User: One exposed aspartate, sitting next to a proline on a loop, stands out at this site on the target, a DUF4402 domain-containing protein from a Bacteroidales bacterium. The binder is a 72-residue minibinder. Here are the two chains.
Target: MKKILAFSIVLLAFTAGAFAQNTDTEQTIATATIVGPLTLTKVSDMDFGTIAVSGTAGTVQLGTDNSRTPAGGVSLVPPAAGTAASFTVAGQANETFAIELPVDGTVVLTGAGPDMPVNGFVHSITTAPQLDGTGAAAFTVGATLSVAASQASGVYTSANFPVTVSYN
Starting binder: DKYRFDVLLYKKGDQWIVVSAFYRKENGKWVFVYLPDNPPYVAFDNKRDAKRYYRKSARYGVRLLRRLEAAQ

Predicted starting complex, target first:
Amino acid sequence: MKKILAFSIVLLAFTAGAFAQNTDTEQTIATATIVGPLTLTKVSDMDFGTIAVSGTAGTVQLGTDNSRTPAGGVSLVPPAAGTAASFTVAGQANETFAIELPVDGTVVLTGAGPDMPVNGFVHSITTAPQLDGTGAAAFTVGATLSVAASQASGVYTSANFPVTVSYN
Amino acid sequence: DKYRFDVLLYKKGDQWIVVSAFYRKENGKWVFVYLPDNPPYVAFDNKRDAKRYYRKSARYGVRLLRRLEAAQ
Repeated sequence: MKKILAFSIVLLAFTAGAFAQNTDTEQTIATATIVGPLTLTKVSDMDFGTIAVSGTAGTVQLGTDNSRTPAGGVSLVPPAAGTAASFTVAGQANETFAIELPVDGTVVLTGAGPDMPVNGFVHSITTAPQLDGTGAAAFTVGATLSVAASQASGVYTSANFPVTVSYN
Repeated sequence: DKYRFDVLLYKKGDQWIVVSAFYRKENGKWVFVYLPDNPPYVAFDNKRDAKRYYRKSARYGVRLLRRLEAAQ
């Protein structure tokens, strides 16, 4: 009594051909950042105060701290302090901004005597200007006044000049 | 005279400043005139460079005033 159990396994081999890529796809994202309006408010105008002159030209440096420093043929008439221009900024919390001040040669005080140039504009922020967690900042602006020899007495004023803030 | 040029050298903190102001007389008043080739306010880190620039600015002013008077 012979039991013959033959089980034939047919192994189908498929050759996978190489497929050339006809399409390629990459993914990307888009972003946008919306910020609140940036508002600059003047608190005080710049005031070099009262200055006594001589037969020699001179300067008065107005610091961002309201200090006045005379040079050359000028003296300061009390009170010792002037007034730096002062500003507040409102905008998007923690955002940085830029401060743009007048270029040298563009601002003068006019009055009875020669025009008095205002140059060397500086602001009080020593690091990158940045709005705080409430969206606020403040700064002051100083400059240097040039006074001619024998400058005629009187009140001298500038035309309006820009101070500009912008988001970076 | 129709023209005027003032020059000053002074110290500001750690810097030395040269100021120059050019004026033209208009209707009996001295009007400041900006000169791009002689900026009115220049700062230097050392006195020697500032003094050299001061002398250059003074010579520039003298030459400028002479040219302007010769053209009248």
What does the binder do around that aspartate?

Reply: It is the target's D115, and four binder residues meet it. On strand 2, the side chain of Y23 H-bonds to its backbone. On strand 3, K29 forms a salt bridge with it, W30 pairs with it backbone to backbone, and F32 packs against it. Elsewhere, L8, Y10, K12 and V19 cover target strands around T59 and Q61, while Y34, P40 and Y41 reach G105, D104 and N119. All of this is computed: structures and binding outcomes alike are predictions from modelled complexes, not measurements.

User: Take W30G with P40K. The parent's W30, on strand 3, packs on the target's P114 and shares that backbone H-bond with D115. P40, in a loop, packs on D104 and N119. How does the pair fare?

Reply: It is strongly disfavored by the calculation, so the parent stays. The model no longer places the binder with confidence. Glycine has no side chain to cover P114, which probably hurts, but P40K changed too and the two effects can't be separated.

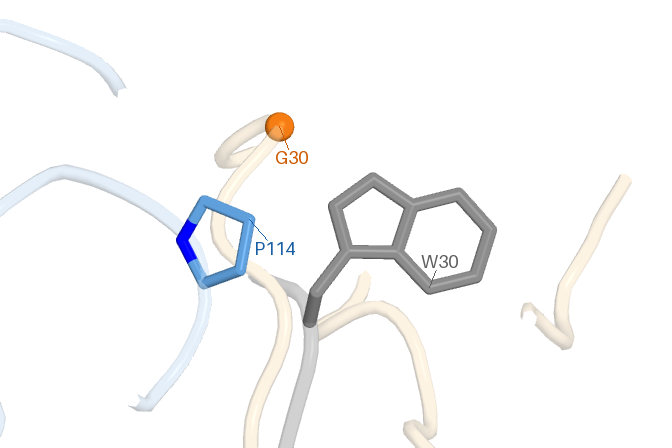
Close-up of W30G, the variant laid onto the earlier design's pose, with the old side chain gray, the new one orange and the target's P114 blue. Only one of the repeated predictions is pictured each time, with dashes for its possible hydrogen bonds; the description keeps to bonds found in a majority of the models.

User: Next, K29H, V31A and Y34V together. K29 H-bonds to the backbone of G111 and bridges to D115; V31, also on strand 3, only grazes D115; Y34, in a loop, packs on G105.

Reply: Predicted affinity is far lower, and the parent is kept. No reliable placement comes out of the model. One possible cost is the loss of Y34's broad ring over G105, though three swaps came together and none can be blamed alone.

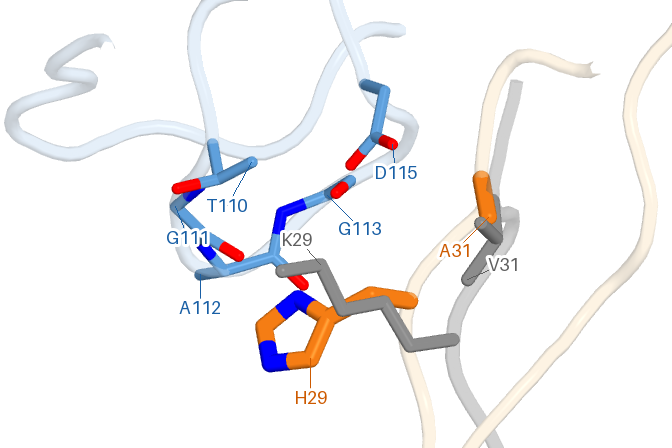
Close-up of K29H and V31A, the variant laid onto the earlier design's pose, with target residues T110, G111, A112, G113 and D115.

User: What about F32V plus P40L? F32, on strand 3, packs on G105, V108, D115 and P117, and its backbone H-bonds to D115. P40 still sits against D104 and N119.

Reply: This candidate is predicted to diminish binding severely, and it isn't carried forward. The modelled complex loses its definition. Valine is much smaller than phenylalanine and may leave the space among those four residues poorly filled; what P40L adds is unknown.

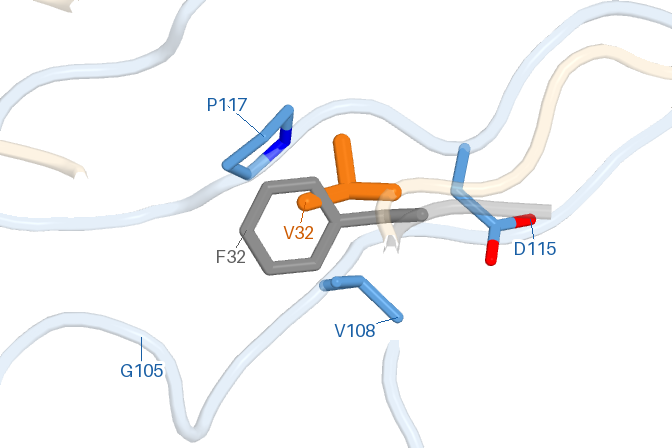
Close-up of F32V, the variant laid onto the earlier design's pose, with target residues G105, V108, D115 and P117.

User: Now L8V, K29H and V31A. L8, on strand 1, packs on G58, T59 and G72. K29 has its salt bridge and H-bond, and V31 its slight touch on D115.

Reply: The calculation favors this one, and it becomes the new parent. V8 packs on A57, G58, T59 and A71; H29 H-bonds to D115; A31 still only brushes it. Nearby, D6 now packs on A57, and Y10 reaches Q61 and H-bonds to T144. A plausible reason is that histidine still gives D115 a polar partner. K29H and V31A were also in the earlier trio with Y34V, so they are tolerated at least alongside V8, but the gain belongs to the set.

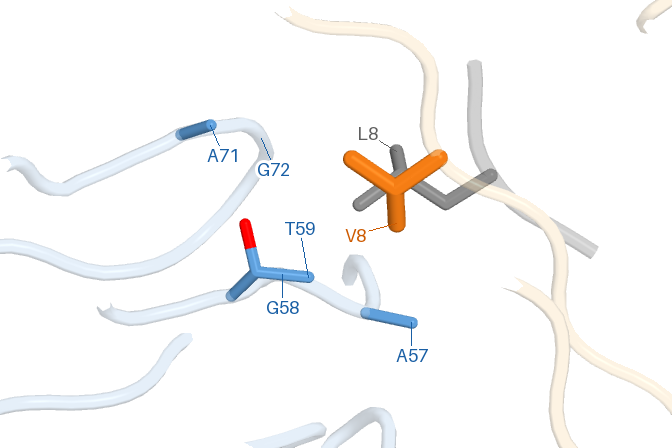
Close-up of L8V, with target residues A57, G58, T59, A71 and G72.

User: On that parent, try Y34Q alone. Y34 is the loop residue packed on G105.

Reply: Binding is predicted to drop sharply, so the parent is unchanged. The model can't settle on a pose. Glutamine is polar and lacks an aromatic ring, so it probably covers G105 poorly.

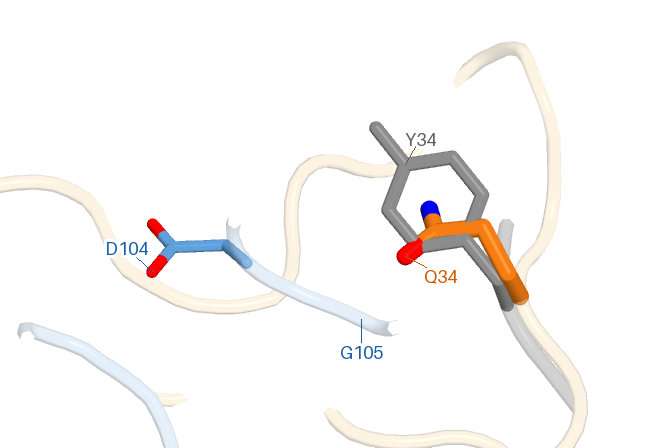
Close-up of Y34Q, the variant laid onto the earlier design's pose, with target residues D104 and G105.

User: And D6S with Y10R, both on strand 1? D6 packs on A57. Y10 packs on Q61, A71 and T144, and H-bonds to T144.

Reply: The pair is heavily disfavored, and the parent holds. Its placement on the target becomes uncertain. Arginine may suit this spot badly, because it brings a positive charge to a patch with no acidic contact to meet it. D6S could matter as well.

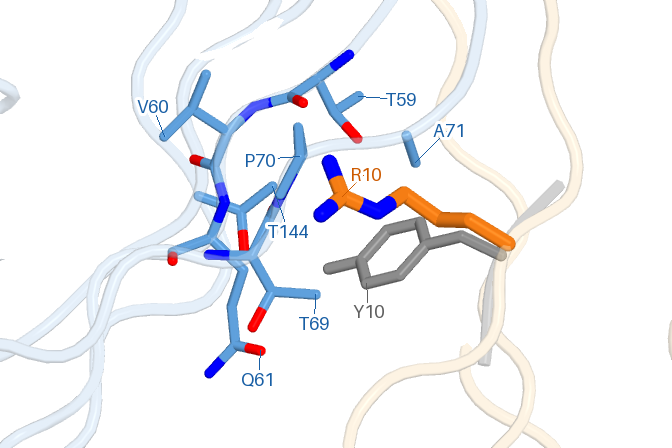
Close-up of Y10R, the variant laid onto the earlier design's pose, with target residues T59, V60, Q61, T69, P70, A71 and T144.

User: Then K12F and V19I. K12, on strand 1, packs on Q61; V19, on strand 2, packs on T59.

Reply: Predicted affinity falls a long way, and the parent remains. There is no trustworthy pose to read. The contacts don't explain the drop, and nothing here separates one swap from the other.

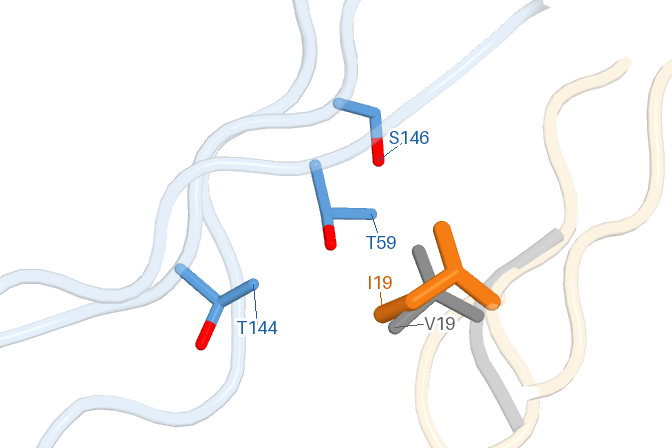
Close-up of V19I, with target residues T59, T144 and S146.

User: W30 came up earlier only with a partner. What does W30Y do by itself? The parent's W30 packs on P114 and pairs with D115 through its backbone.

Reply: By itself it is predicted to diminish binding greatly, so W30 stays. The complex is no longer modelled with confidence. Tyrosine keeps an aromatic ring, but a smaller one, which suggests that tryptophan's size matters against P114.

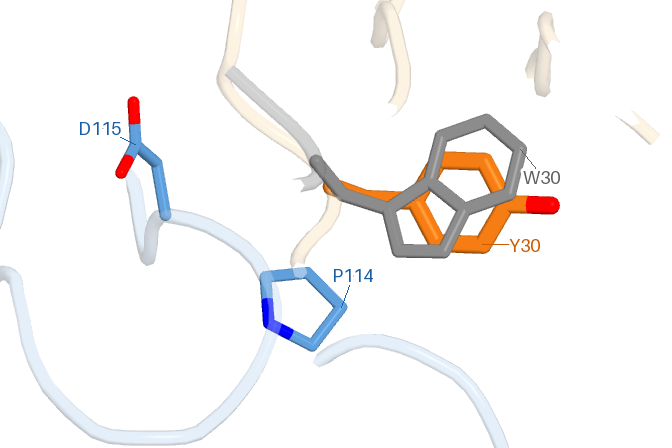
Close-up of W30Y, the variant laid onto the earlier design's pose, with target residues P114 and D115.

User: Consider Y41Q. Y41, on strand 4, packs on N119, G120 and T144.

Reply: The calculation comes down hard against it, and the parent is kept. The binder's position can't be assigned with any assurance. Glutamine has no ring to spread over those three residues, a likely part of the cost.

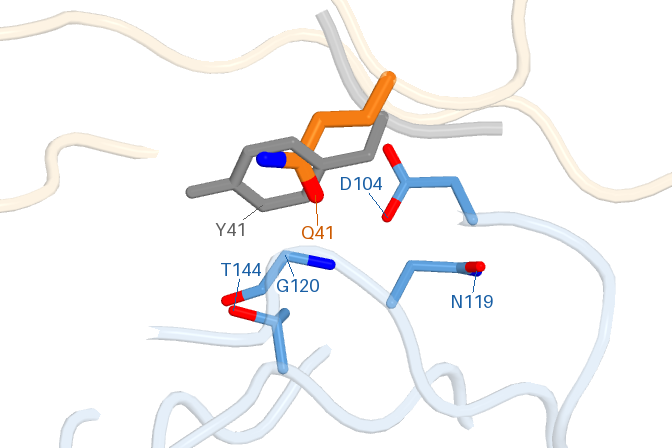
Close-up of Y41Q, the variant laid onto the earlier design's pose, with target residues D104, N119, G120 and T144.

User: Would F32L be a milder change? F32 packs on G105, V108, D115 and P117, with its backbone H-bonded to D115.

Reply: It is not mild in the prediction: affinity is far lower, and F32 stays. Again the model gives no dependable pose. Leucine is greasy but not aromatic, so a flat ring seems to be what this spot needs.

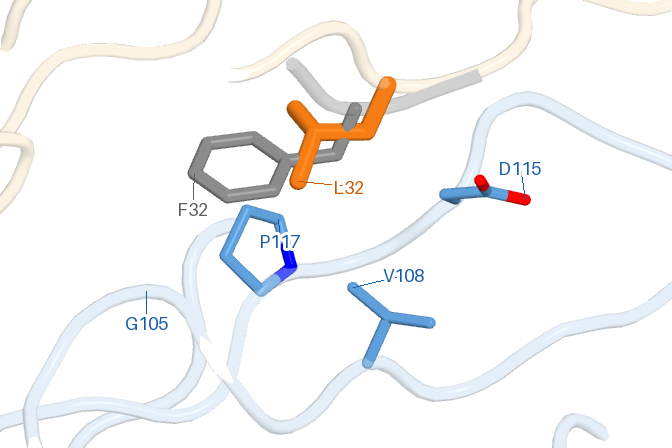
Close-up of F32L, with target residues G105, V108, D115 and P117.

User: Here is a triple: A21S, F32H and Y34M. A21, on strand 2, just touches P117. F32 and Y34 have the contacts already described, with Y34 on G105.

Reply: The triple is predicted to weaken binding drastically, and the parent goes on unchanged. No pose is modelled with confidence. Histidine is aromatic but more polar than phenylalanine, which may suit V108 and P117 less. With three swaps at once, that is only a suspicion.

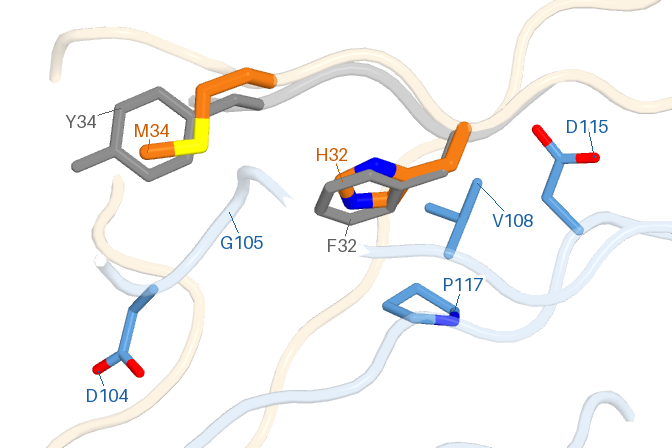
Close-up of F32H and Y34M, with target residues D104, G105, V108, D115 and P117.

User: Y34K, then, as a single swap, replacing the ring on G105 with a long positive chain?

Reply: Strongly disfavored, so Y34 is retained. The interface can't be modelled reliably. A flexible charged chain is a poor stand-in for a ring resting on glycine, which is probably the problem.

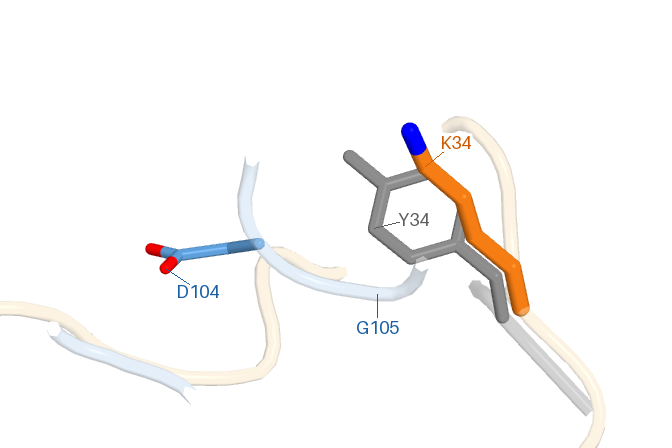
Close-up of Y34K, the variant laid onto the earlier design's pose, with target residues D104 and G105.

User: Y23V? Y23, on strand 2, packs on P114, and its side chain H-bonds to the backbone of D115.

Reply: A large loss in predicted affinity, and the parent stands. The model offers no firm placement. Valine can neither make that side-chain H-bond nor put a ring on P114, and either loss could contribute.

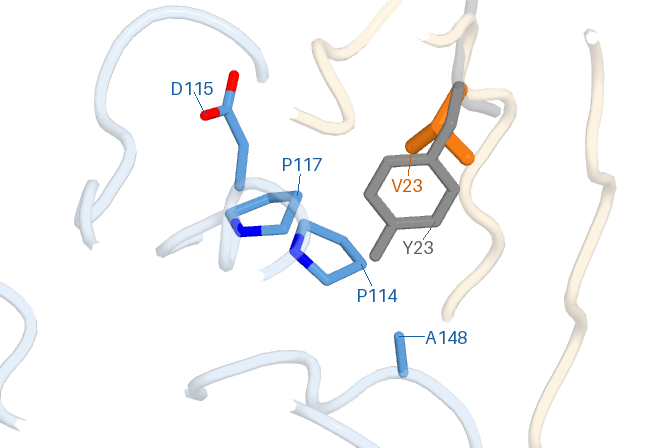
Close-up of Y23V, the variant laid onto the earlier design's pose, with target residues P114, D115, P117 and A148.

User: Now R4A, D6E and F32E. R4, on strand 1, H-bonds to the backbone of A149; D6 packs on A57; F32 fills the space by G105, V108, D115 and P117.

Reply: Together they are predicted to diminish binding by a wide margin, and none is carried forward. Confidence in the pose disappears. A negative charge at position 32 would sit near the acidic D115, a likely source of repulsion, but the shares of R4A and D6E are unknown.

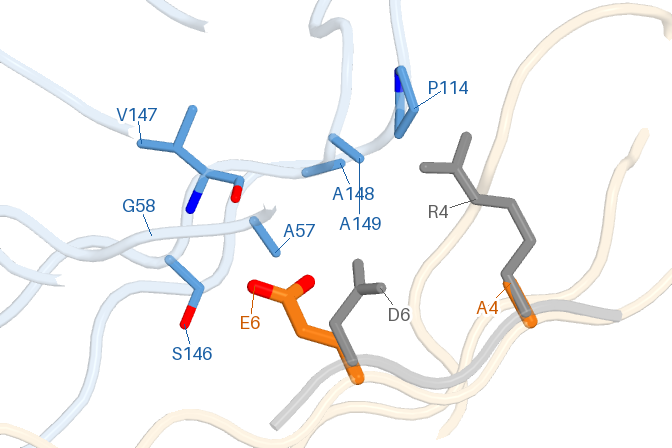
Close-up of D6E and R4A, the variant laid onto the earlier design's pose, with target residues A57, G58, P114, S146, V147, A148 and A149.

User: P40K without W30G, then? P40 packs on D104 and N119, and D104 is an acid.

Reply: Even alone, the swap is predicted to cost a great deal, so P40 stays. No well-defined complex results. A positive charge near D104 evidently doesn't rescue the model; swapping a compact, rigid proline for a long, flexible chain may be what hurts.

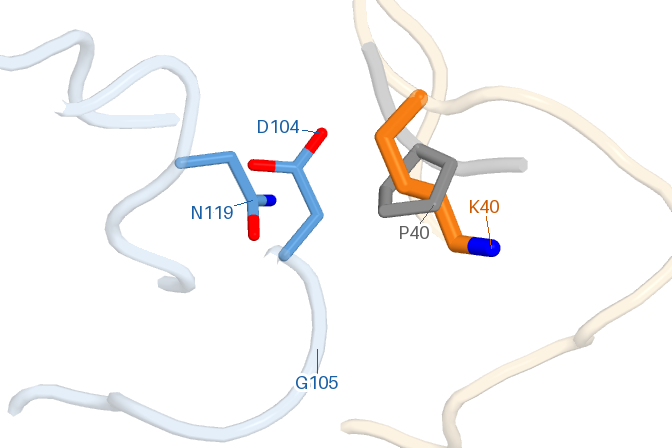
Close-up of P40K, with target residues D104, G105 and N119.

User: What about K12E with F32L? K12 packs on Q61, and F32 has its usual four neighbors.

Reply: The calculation rejects the pair by a large margin, leaving the parent in place. The pose can't be trusted. F32L alone already had this effect on the same parent, so it is enough to account for the result, and K12E can't be judged.

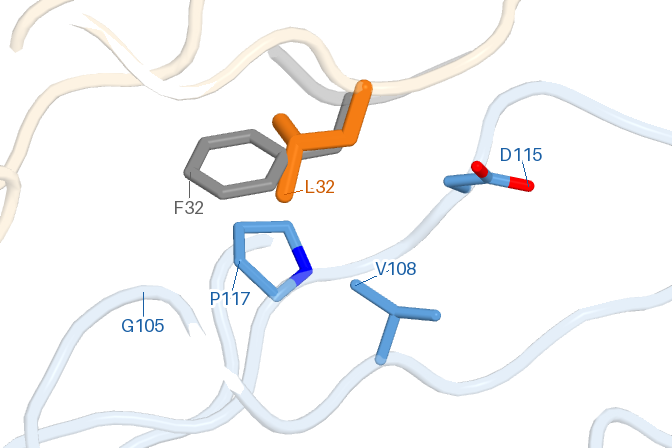
Close-up of F32L, with target residues G105, V108, D115 and P117.

User: Try K12Y on its own. The parent's K12 packs only on Q61.

Reply: This swap is predicted to boost binding strongly, and the candidate becomes the new parent. Y12 packs on both Q61 and T69. Next to it, Y10 gives up its packing and H-bond with T144 and H-bonds to Q61 instead. The likely reason is that a broad aromatic ring covers more of this strand surface than lysine's thin chain.

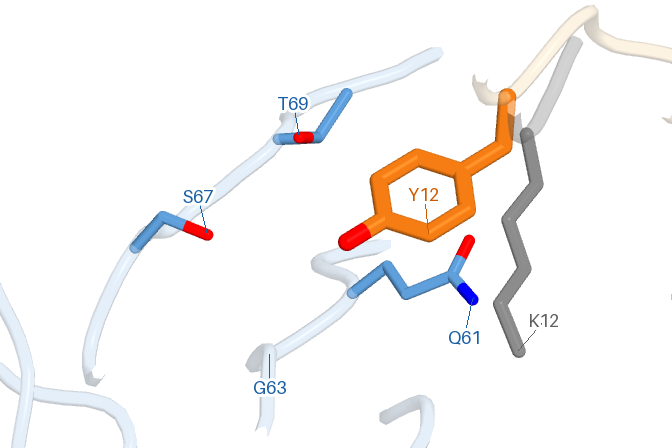
Close-up of K12Y, with target residues Q61, G63, S67 and T69.

User: With Y12 in place, consider Y10A and V19T. Y10 packs on T59, Q61 and A71 and H-bonds to Q61; V19 packs on T59.

Reply: Predicted affinity is higher, and the pair joins the parent. A10 only skims T59 and A71, while T19 still packs on T59. V8 now packs on A57, and Y23 on D115. So the gain comes despite a lost H-bond; perhaps the smaller A10 lets neighboring residues settle better. The two swaps aren't separated.

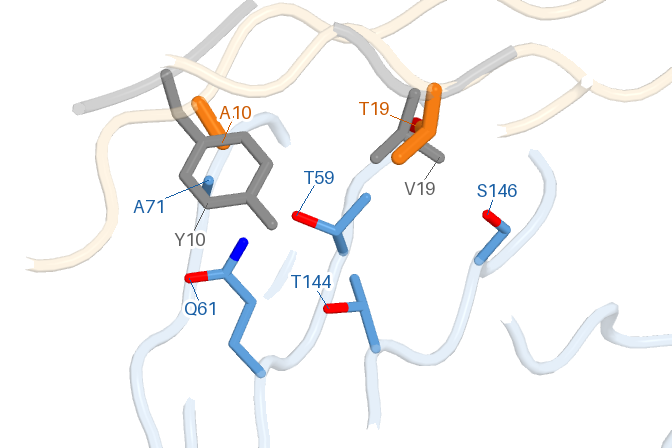
Close-up of Y10A and V19T, with target residues T59, Q61, A71, T144 and S146.

User: And Y41F? It keeps the ring that packs on N119, G120 and T144, and drops only the hydroxyl.

Reply: It is strongly disfavored, and Y41 remains. The modelled binder shifts, and F41 has no lasting contact with the target. The hydroxyl seems to matter, but the parent's contacts show no H-bond from it, so they don't explain why.

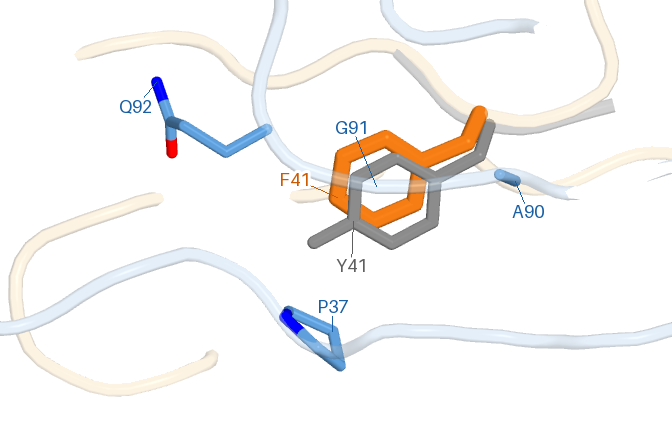
Close-up of Y41F, the old binder laid onto the new pose, with target residues P37, A90, G91 and Q92.

User: Which sequence comes out on top, and what does this target want from a binder?

Reply: The best design is the parent that carries L8V, Y10A, K12Y, V19T, K29H and V31A, and its predicted affinity is far higher than the starting binder's.
Final binder: DKYRFDVVLAKYGDQWIVTSAFYRKENGHWAFVYLPDNPPYVAFDNKRDAKRYYRKSARYGVRLLRRLEAAQ

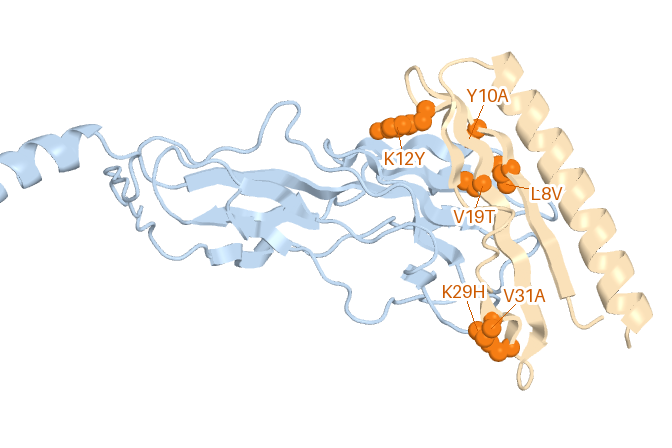
The whole final complex, target pale blue and binder pale orange, with the side chains that differ from the start as orange spheres.

The predictions favor an aromatic frame around D115 and P114. Keep W30 large, since even tyrosine is disfavored there. Keep F32 as phenylalanine: leucine alone is disfavored, and valine, histidine and glutamate fare no better in combinations. Y23 appears to need its ring, its H-bonding group or both. Y34 should stay aromatic over G105, as glutamine and lysine each do badly alone. Y41 should stay tyrosine, because neither glutamine nor phenylalanine replaces it. P40 is best left as proline beside D104; lysine is disfavored even alone.

On the strand surface around T59 and Q61, the clearest gain is tyrosine at position 12, spanning Q61 and T69. Small side chains at 8, 10 and 19 are favored, though only as parts of combinations, and arginine at 10 is suspect. Opposite D115, histidine at 29 works within its set, so a lysine salt bridge isn't essential. R4 and D6 were changed only alongside other residues, so keeping them is the cautious choice. Above all, avoid trading the rings near D115, G105 and N119 for small, flexible or charged side chains.